Target, the TNFR-Cys domain-containing protein of Nannospalax galili (possibly a single domain of it): MSATPESLSSCRLDEYRSARHCCKLCPAGEHVGESCVSPHTQGECAKCEPGTFTKSANGLDSCLLCSTCGDDQEMMAECTATRDRICQCRKGHFYHDPESSEICRQCTKCPPETSVLQECSSTADTVCSSAAP

Starting nanobody, numbered sequentially along its chain: QVQLVESGGGLVQAGGSLRLSCAASGSISSAGQVGWYRQAPGKQRELVAAISESGRRLYADSVKGRFTLSRDNAKNTVYLQMNSLKPEDTAVYYCNVRLLGQYWGQGTQVTVSS

Co-folded model of the target and the binder:
């Protein structure tokens, strides 16, 4: 037990702070339905609804929404109650913007007058030589 | 444990832009989800945008292409860039961080006039 009882904002490592009390966490694949009525007890936990998940023990009032794959992505693993969906850019596409990790762009096709300096990869577009007359 | 303070709301003309910020008093880098919800008068609170732990962005259909969510873990801050605002975007916007439990900010009012 790492938390001390005299800390006003501290809950134990296996607890979360509700509006009134520190409550025991709900297990992965579940969320809090009703918070605990007595300190250091578990309230009511509910199973994640289809399309939602929690990957670890938690004090959330609803499960996290599963990610969806974009039109330019393919699914590598389905969402389950305990694991988010895993999406990957389709062959021929690459991640364009690291800040928006869900954006895939189509790899550039070099014009006939140019050559490929670097092949498209999952994280970098094709690099073409300059077109020179 | 973690306190969230929203800023950046206000009154703006339709078609305008606002940038909301949510500063956290502690680290949010391990949060399973961070994001923004909104609540218009007489309506239920609805998700606007969220970033998962893996960095995936989720947007409500009504804001896709107009709003951009980002996170700066070094500053423990979450941002919502709102472009092409419509009167329908008028609401109180709440920051939400999901760690072991969840934390909410006090809300910041966004009003879009026609």
């Amino acid at each position: 037990m790492s938390a001390t009882p005299e800390s006003l904002s501290s809950c134990r490592l296996d607890e979360y702070r509700s509006a009134r009390h520190c409550c025991k966490l709900c297990p992965a694949g579940e969320h809090v339905g009703e918070s605990c009525v007595s300190p250091h007890t578990q309230g009511e936990c509910a199973k994640c609804e289809p399309g939602t998940f929690t990957k670890s023990a938690n004090g959330l009032d609803s499960c996290l929404l599963c990610s969806t794959c974009g039109d330019d992505q393919e699914m590598m693993a389905e969402c389950t109650a305990t694991r988010d969906r895993i999406c990957q850019c389709r062959k021929g596409h690459f991640y364009h913007d690291p800040e928006s990790s869900e954006i895939c762009r189509q790899c550039t096709k070099c014009p006939p007058e140019t050559s490929v300096l670097q092949e498209c990869s999952s994280t970098a577009d094709t690099v073409c030589s300059s077109a020179a007359p | 444990q973690v306190q969230l303070v929203e800023s950046g709301g206000g009154l703006v003309q339709a078609g305008g832009s606002l940038r909301l910020s949510c500063a956290a008093s502690g680290s949010i880098s391990s949060a399973g989800q961070v994001g923004w919800y909104r609540q218009a008068p007489g309506k239920q609170r609805e998700l606007v945008a969220a970033i998962s732990e893996s960095g995936r962005r989720l947007y409500a259909d009504s804001v896709k292409g107009r709003f951009t969510l980002s996170r700066d873990n070094a500053k423990n801050t979450v941002y919502l860039q709102m472009n092409s605002l419509k009167p329908e975007d008028t609401a109180v916007y709440y920051c939400n961080v999901r760690l072991l439990g969840q934390y909410w900010g006090q809300g910041t009012q966004v009003t879009v006039s026609s």

All structures and binding outcomes here are computational predictions, and none has been measured experimentally.

## Leu100→Phe

The first mutant carries Leu100→Phe in the binder's CDR3. In the starting design, which is the initial reference, Leu100 rests against target Leu25 and forms a backbone-to-backbone hydrogen bond with target Gly59. The swap is expected to hurt and is dropped. The mutant cannot be placed reliably on the target, so its contacts are unknown. A rigid aromatic ring may fit this spot less well than leucine does.

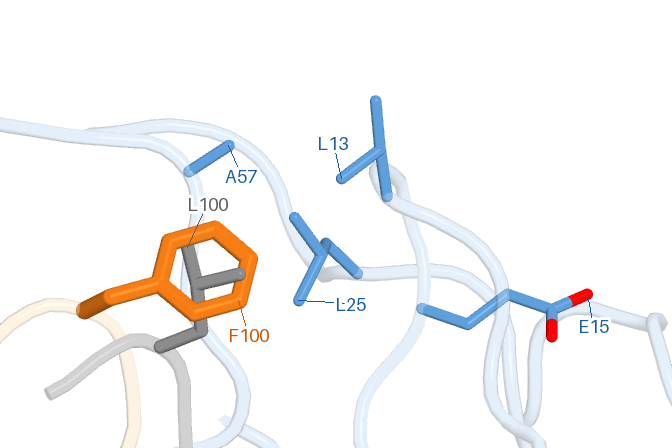
Leu100→Phe near target Leu13, Glu15, Leu25 and Ala57, with the old side chain in gray, the new one in orange and target residues in blue. Throughout, dashed lines are the polar contacts of just the one model drawn; a bond that most other predictions lack is treated as absent in the text.

## Gly101→Pro

Gly101→Pro changes the next CDR3 residue, which only grazes target Gly59 and Leu60. The result is a large predicted loss, and the reference stands. No dependable binding geometry emerges. Proline restricts the backbone and lacks an amide hydrogen, so it may distort the loop beside the hydrogen bond made by binder Leu100.

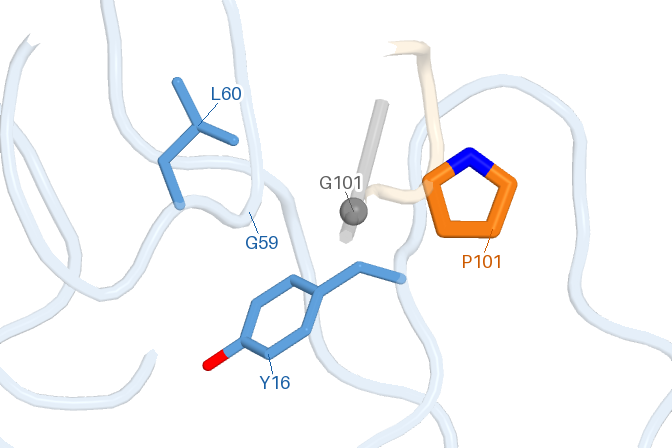
Gly101→Pro with target Tyr16, Gly59 and Leu60.

## Gly55→Thr

In CDR2, Gly55→Thr adds a side chain where the binder has no persistent target contact. The swap is predicted to be neutral and is not kept. Threonine brushes target Tyr95 and Pro98, while binder Arg57 loses its hydrogen bond to the backbone of target Glu99. These changes may offset each other, or both may matter little.

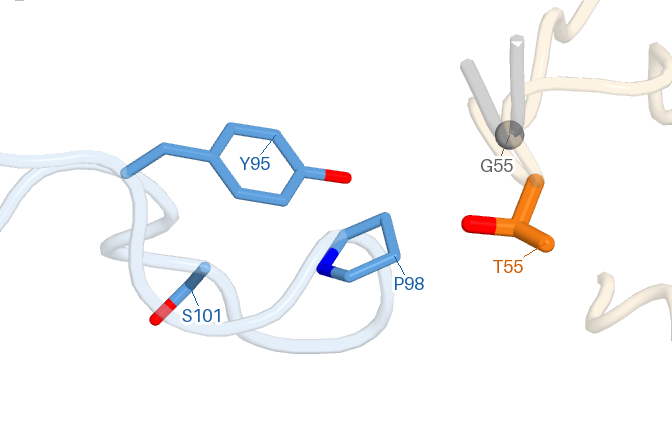
Gly55→Thr with target Tyr95, Pro98 and Ser101.

## Arg98→Glu

Arg98→Glu reverses a charge in CDR3. The arginine lies against target Leu60 and Leu64 and hydrogen-bonds to both the backbone and side chain of target Ser62. This mutant is predicted to bind far more weakly and is discarded. Its position on the target is uncertain. Glutamate is shorter, cannot donate arginine's hydrogen bonds and would bring negative charge near target Asp61, any of which could contribute.

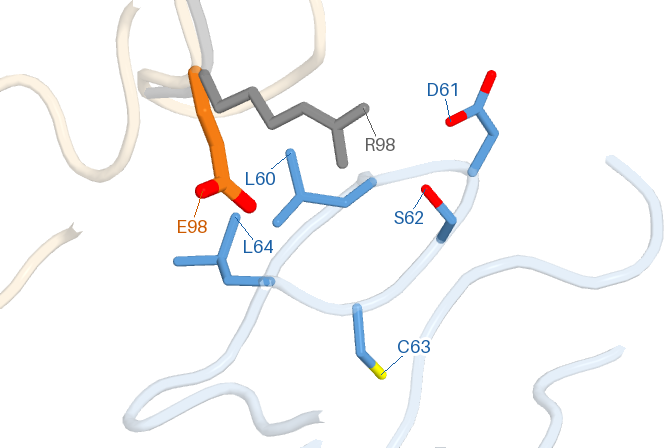
Arg98→Glu laid onto the reference's pose, with target Leu60, Asp61, Ser62, Cys63 and Leu64.

## Arg56→Asn

Arg56→Asn replaces a CDR2 arginine that has only marginal contact with target Ser67 and Gln73. The swap is predicted to stabilize the complex, and the mutant becomes the reference. Asn56 hydrogen-bonds to target Gln73 and the backbone of target Thr68. A short amide that can both donate and accept probably suits this polar patch better than a long, flexible cation. The gain comes even though binder Asp72 now sits near the like-charged target Glu99.

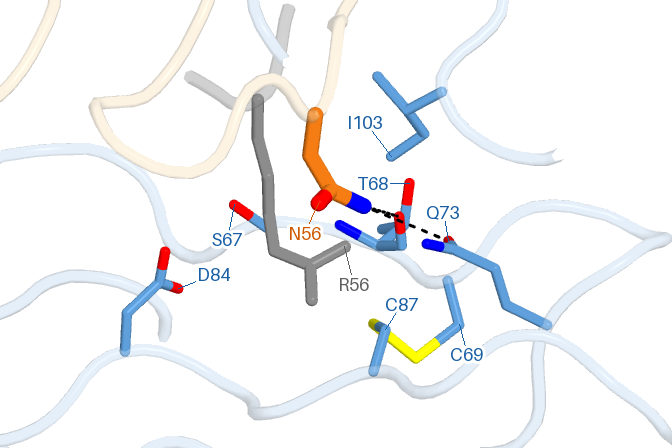
Arg56→Asn with target Ser67, Thr68, Cys69, Gln73, Asp84, Cys87 and Ile103.

## Ser54→Asn

Ser54→Asn alters a CDR2 residue whose backbone hydrogen-bonds to target Tyr95. Predicted binding is essentially unchanged, so serine stays. Asparagine keeps the same bond, as is plausible for an interaction made through the main chain.

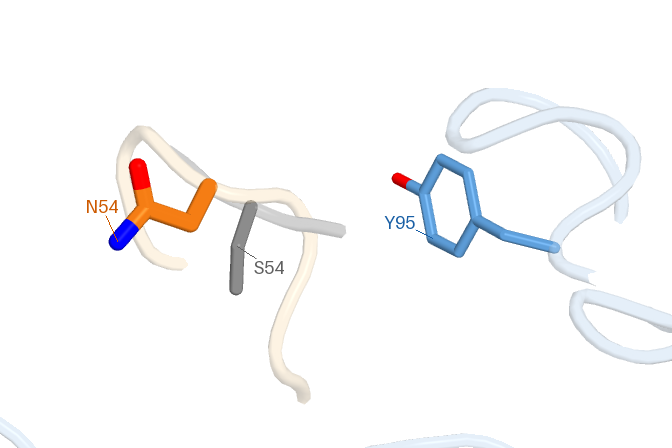
Ser54→Asn with target Tyr95.

## Leu99→Gly

Leu99→Gly removes a CDR3 side chain at a position in light contact with target Leu60. The swap is expected to make little difference and is not adopted. Glycine keeps the light contact, suggesting that the leucine side chain offers the target little directly.

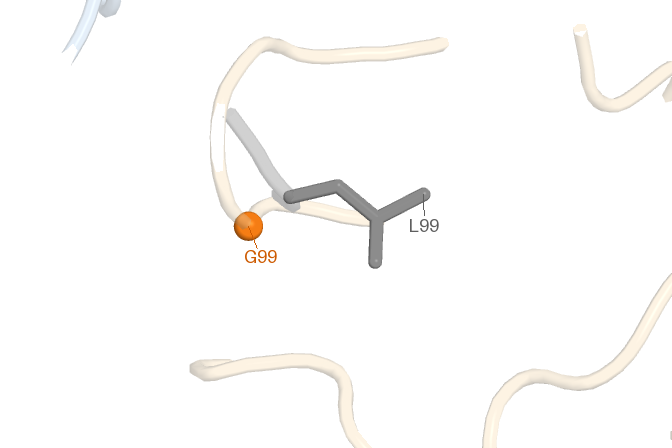
Leu99→Gly, with no target residue close enough to be drawn.

## Gln102→Ser

Gln102→Ser shortens a CDR3 residue that lies against target Asp61 and hydrogen-bonds to it. This mutant is predicted to bind more tightly and takes over as the reference, retaining Asn56. Serine only skims target Leu60 and Asp61, but binder Arg98 gains a salt bridge with that aspartate. Farther away, the backbone of binder Asn73 gains a hydrogen bond to target Glu99. The smaller side chain may let neighboring residues settle into more favorable positions, outweighing the bond it gives up.

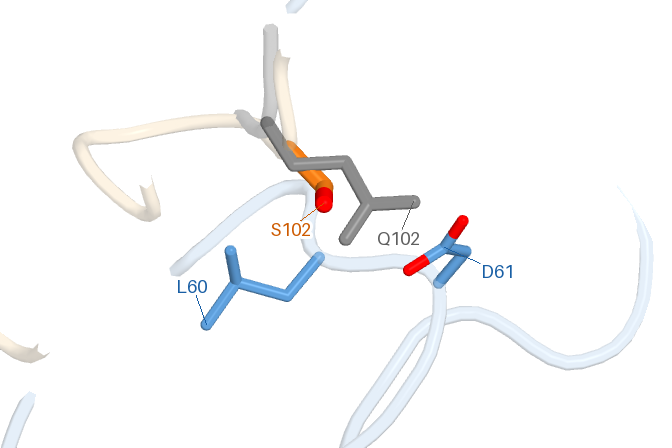
Gln102→Ser with target Leu60 and Asp61.

## Ser54→Asn with Ser102 present

Ser54→Asn is applied to the updated reference, where the serine backbone still bonds to target Tyr95. The prediction is again neutral, and the swap is left out. This time the bond gives way to glancing contacts with target Ser67, Asp84, Arg85, Tyr95, Pro98 and Ile103. The salt bridge between binder Arg98 and target Asp61 also disappears, which cautions against crediting it alone for the preceding gain.

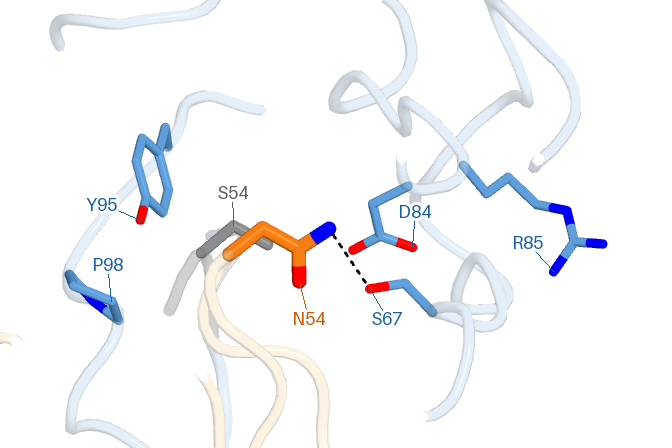
Ser54→Asn with target Ser67, Asp84, Arg85, Tyr95 and Pro98.

## Leu99→Gly with Ser102 present

Leu99→Gly is also repeated, with the leucine still just reaching target Leu60. Here it is predicted to be strongly deleterious, and leucine is retained. Gly99 has no lasting target contact, binder Arg98 loses its hydrogen bonds to target Ser62, and binder Leu100 comes away from target Leu25. Since the same swap is neutral alongside Gln102, the loop may depend more on Leu99 for its shape once position 102 is serine.

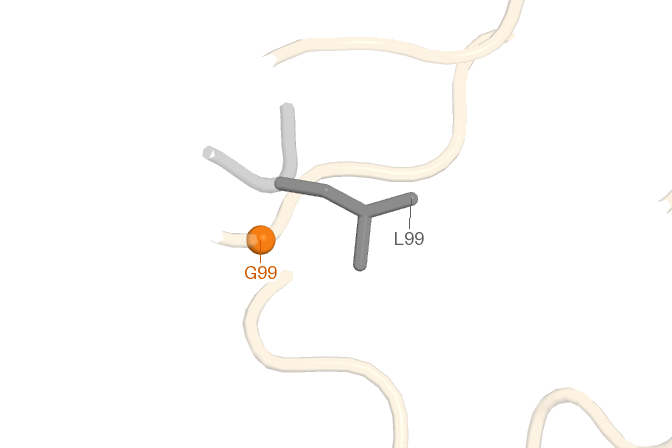
Leu99→Gly, shown without target residues because none lies close enough.

## Gln33→Gly

In CDR1, Gln33→Gly removes a side chain from a residue that sits against target Leu64 and, in the current reference, hydrogen-bonds to the backbone of target Leu65. A large predicted loss follows, and the mutant is set aside. No trustworthy placement is obtained. Glycine probably forfeits both the nonpolar contact and the polar anchor, and it may also loosen CDR1.

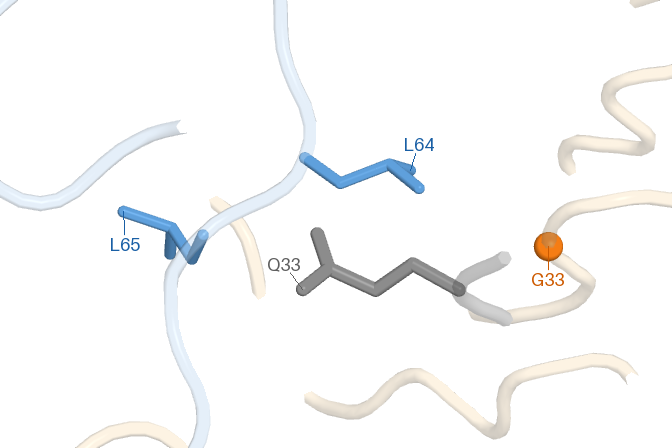
Gln33→Gly with target Leu64 and Leu65.

## Gly101→Val

Gly101→Val revisits the CDR3 glycine that lightly contacts target Gly59 and Leu60. The swap is expected to help, and it joins Asn56 and Ser102 in a new reference. Valine nestles against target Tyr16 and Gly59, probably covering surface that glycine leaves exposed. Unlike proline, it adds nonpolar bulk while keeping the amide hydrogen and more backbone freedom, which may explain their opposite outcomes.

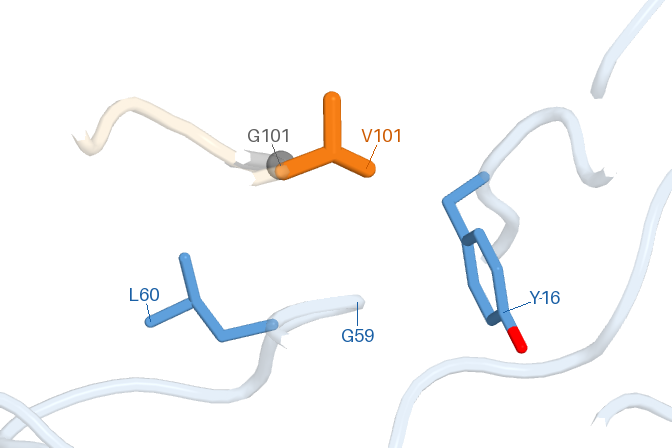
Gly101→Val with target Tyr16, Gly59 and Leu60.

## Ser102→Leu

Ser102→Leu puts a larger, nonpolar side chain where the binder's serine skims target Leu60 and Asp61. It is predicted to destabilize the complex substantially and is not carried forward. Leucine makes only faint contact with those residues and target Ser62, so the contacts do not explain the size of the loss. Both polar residues tried here are tolerated, suggesting that a branched hydrophobe sits poorly beside the target's aspartate.

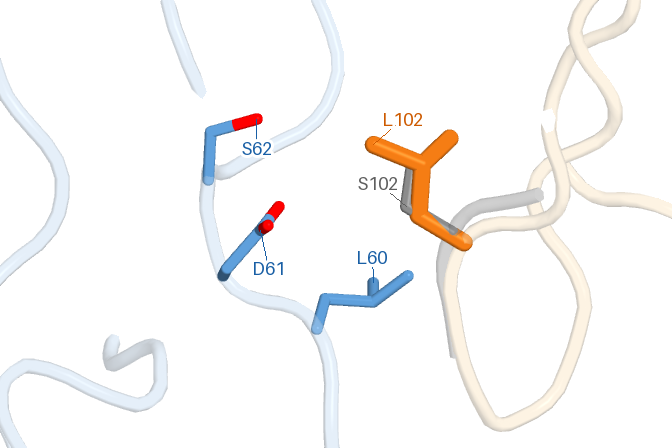
Ser102→Leu with target Leu60, Asp61 and Ser62.

## Ser54→Asn with Val101 present

Ser54→Asn is now made in the Val101 reference, which retains the backbone bond from binder Ser54 to target Tyr95. Once more, no clear gain or loss is predicted, and serine remains. Asparagine lacks the bond and only brushes target Pro98 and Ile103. Similar outcomes with and without that bond suggest that it contributes little.

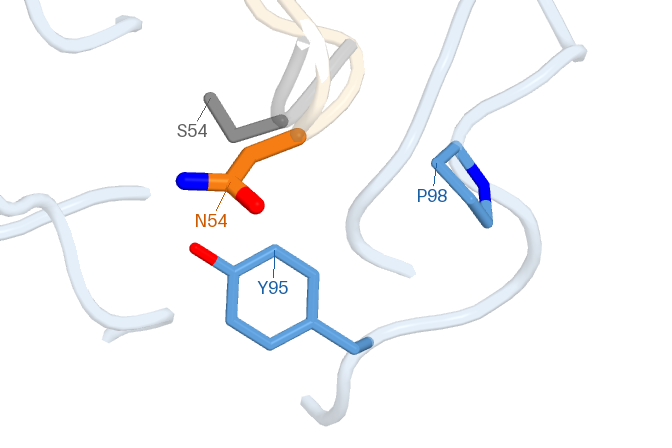
Ser54→Asn with target Tyr95 and Pro98.

## Leu58→Tyr

Leu58→Tyr enlarges a CDR2 residue that leans on target Leu65. The swap is predicted to be neutral, leaving the reference unchanged. Tyrosine preserves that contact, but the binder's framework residue Leu47 loses its own contact with target Leu65. The ring may simply take over surface that the leucines previously shared.

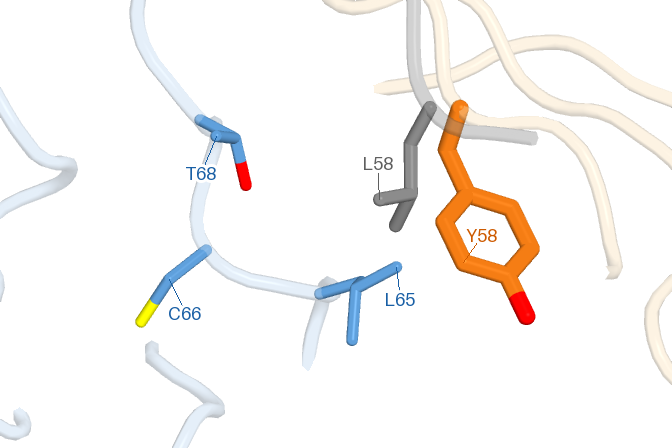
Leu58→Tyr with target Leu65, Cys66 and Thr68.

## Resulting design

The best design combines Arg56→Asn, Gly101→Val and Gln102→Ser. It is predicted to bind far more tightly than the starting nanobody, with moderate confidence in the modelled interface.

Final sequence: QVQLVESGGGLVQAGGSLRLSCAASGSISSAGQVGWYRQAPGKQRELVAAISESGNRLYADSVKGRFTLSRDNAKNTVYLQMNSLKPEDTAVYYCNVRLLVSYWGQGTQVTVSS

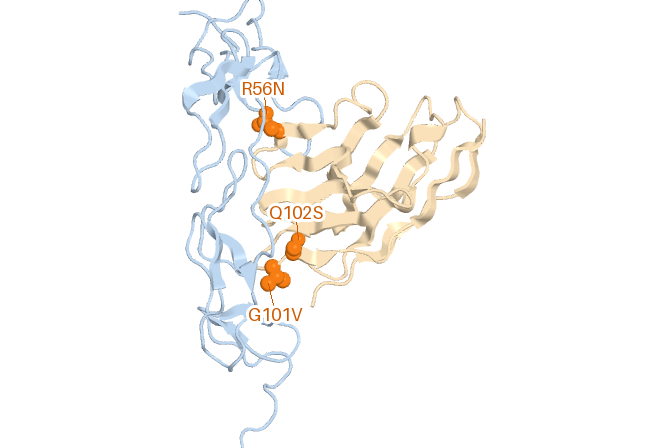
The whole final complex, with the target in pale blue, the binder in pale orange and side chains that differ from the start as orange spheres.

## What the predictions favor

The interface appears to rest mainly on the target loop from Gly59 to Leu65 and on nearby Tyr16 and Leu25. The predictions favor binder Arg98, which combines contact with target Leu60 and Leu64 with hydrogen bonds to Ser62, and binder Gln33, which engages target Leu64 and the Leu65 backbone. Aliphatic residues suit binder positions 100 and 101, with leucine against target Tyr16 and Leu25 and valine against Tyr16 and Gly59. Binder position 102, beside target Asp61, does best with a small polar residue, and Leu99 is worth keeping alongside it.

In CDR2, the predictions favor a short amide at position 56, facing target Thr68 and Gln73. Binder position 58 accepts leucine or tyrosine against target Leu65, while the swaps tried at 54 and 55 make little difference. Other modelled contacts remain untested by swaps: binder Ser52 with target Ser67, binder Glu53 with target Lys55, and binder Arg57 and Asn73 around target Glu99.

The predictions disfavor glycine at binder position 33, glutamate at 98, phenylalanine at 100, proline at 101 and leucine at 102, as well as glycine at 99 when Ser102 is present.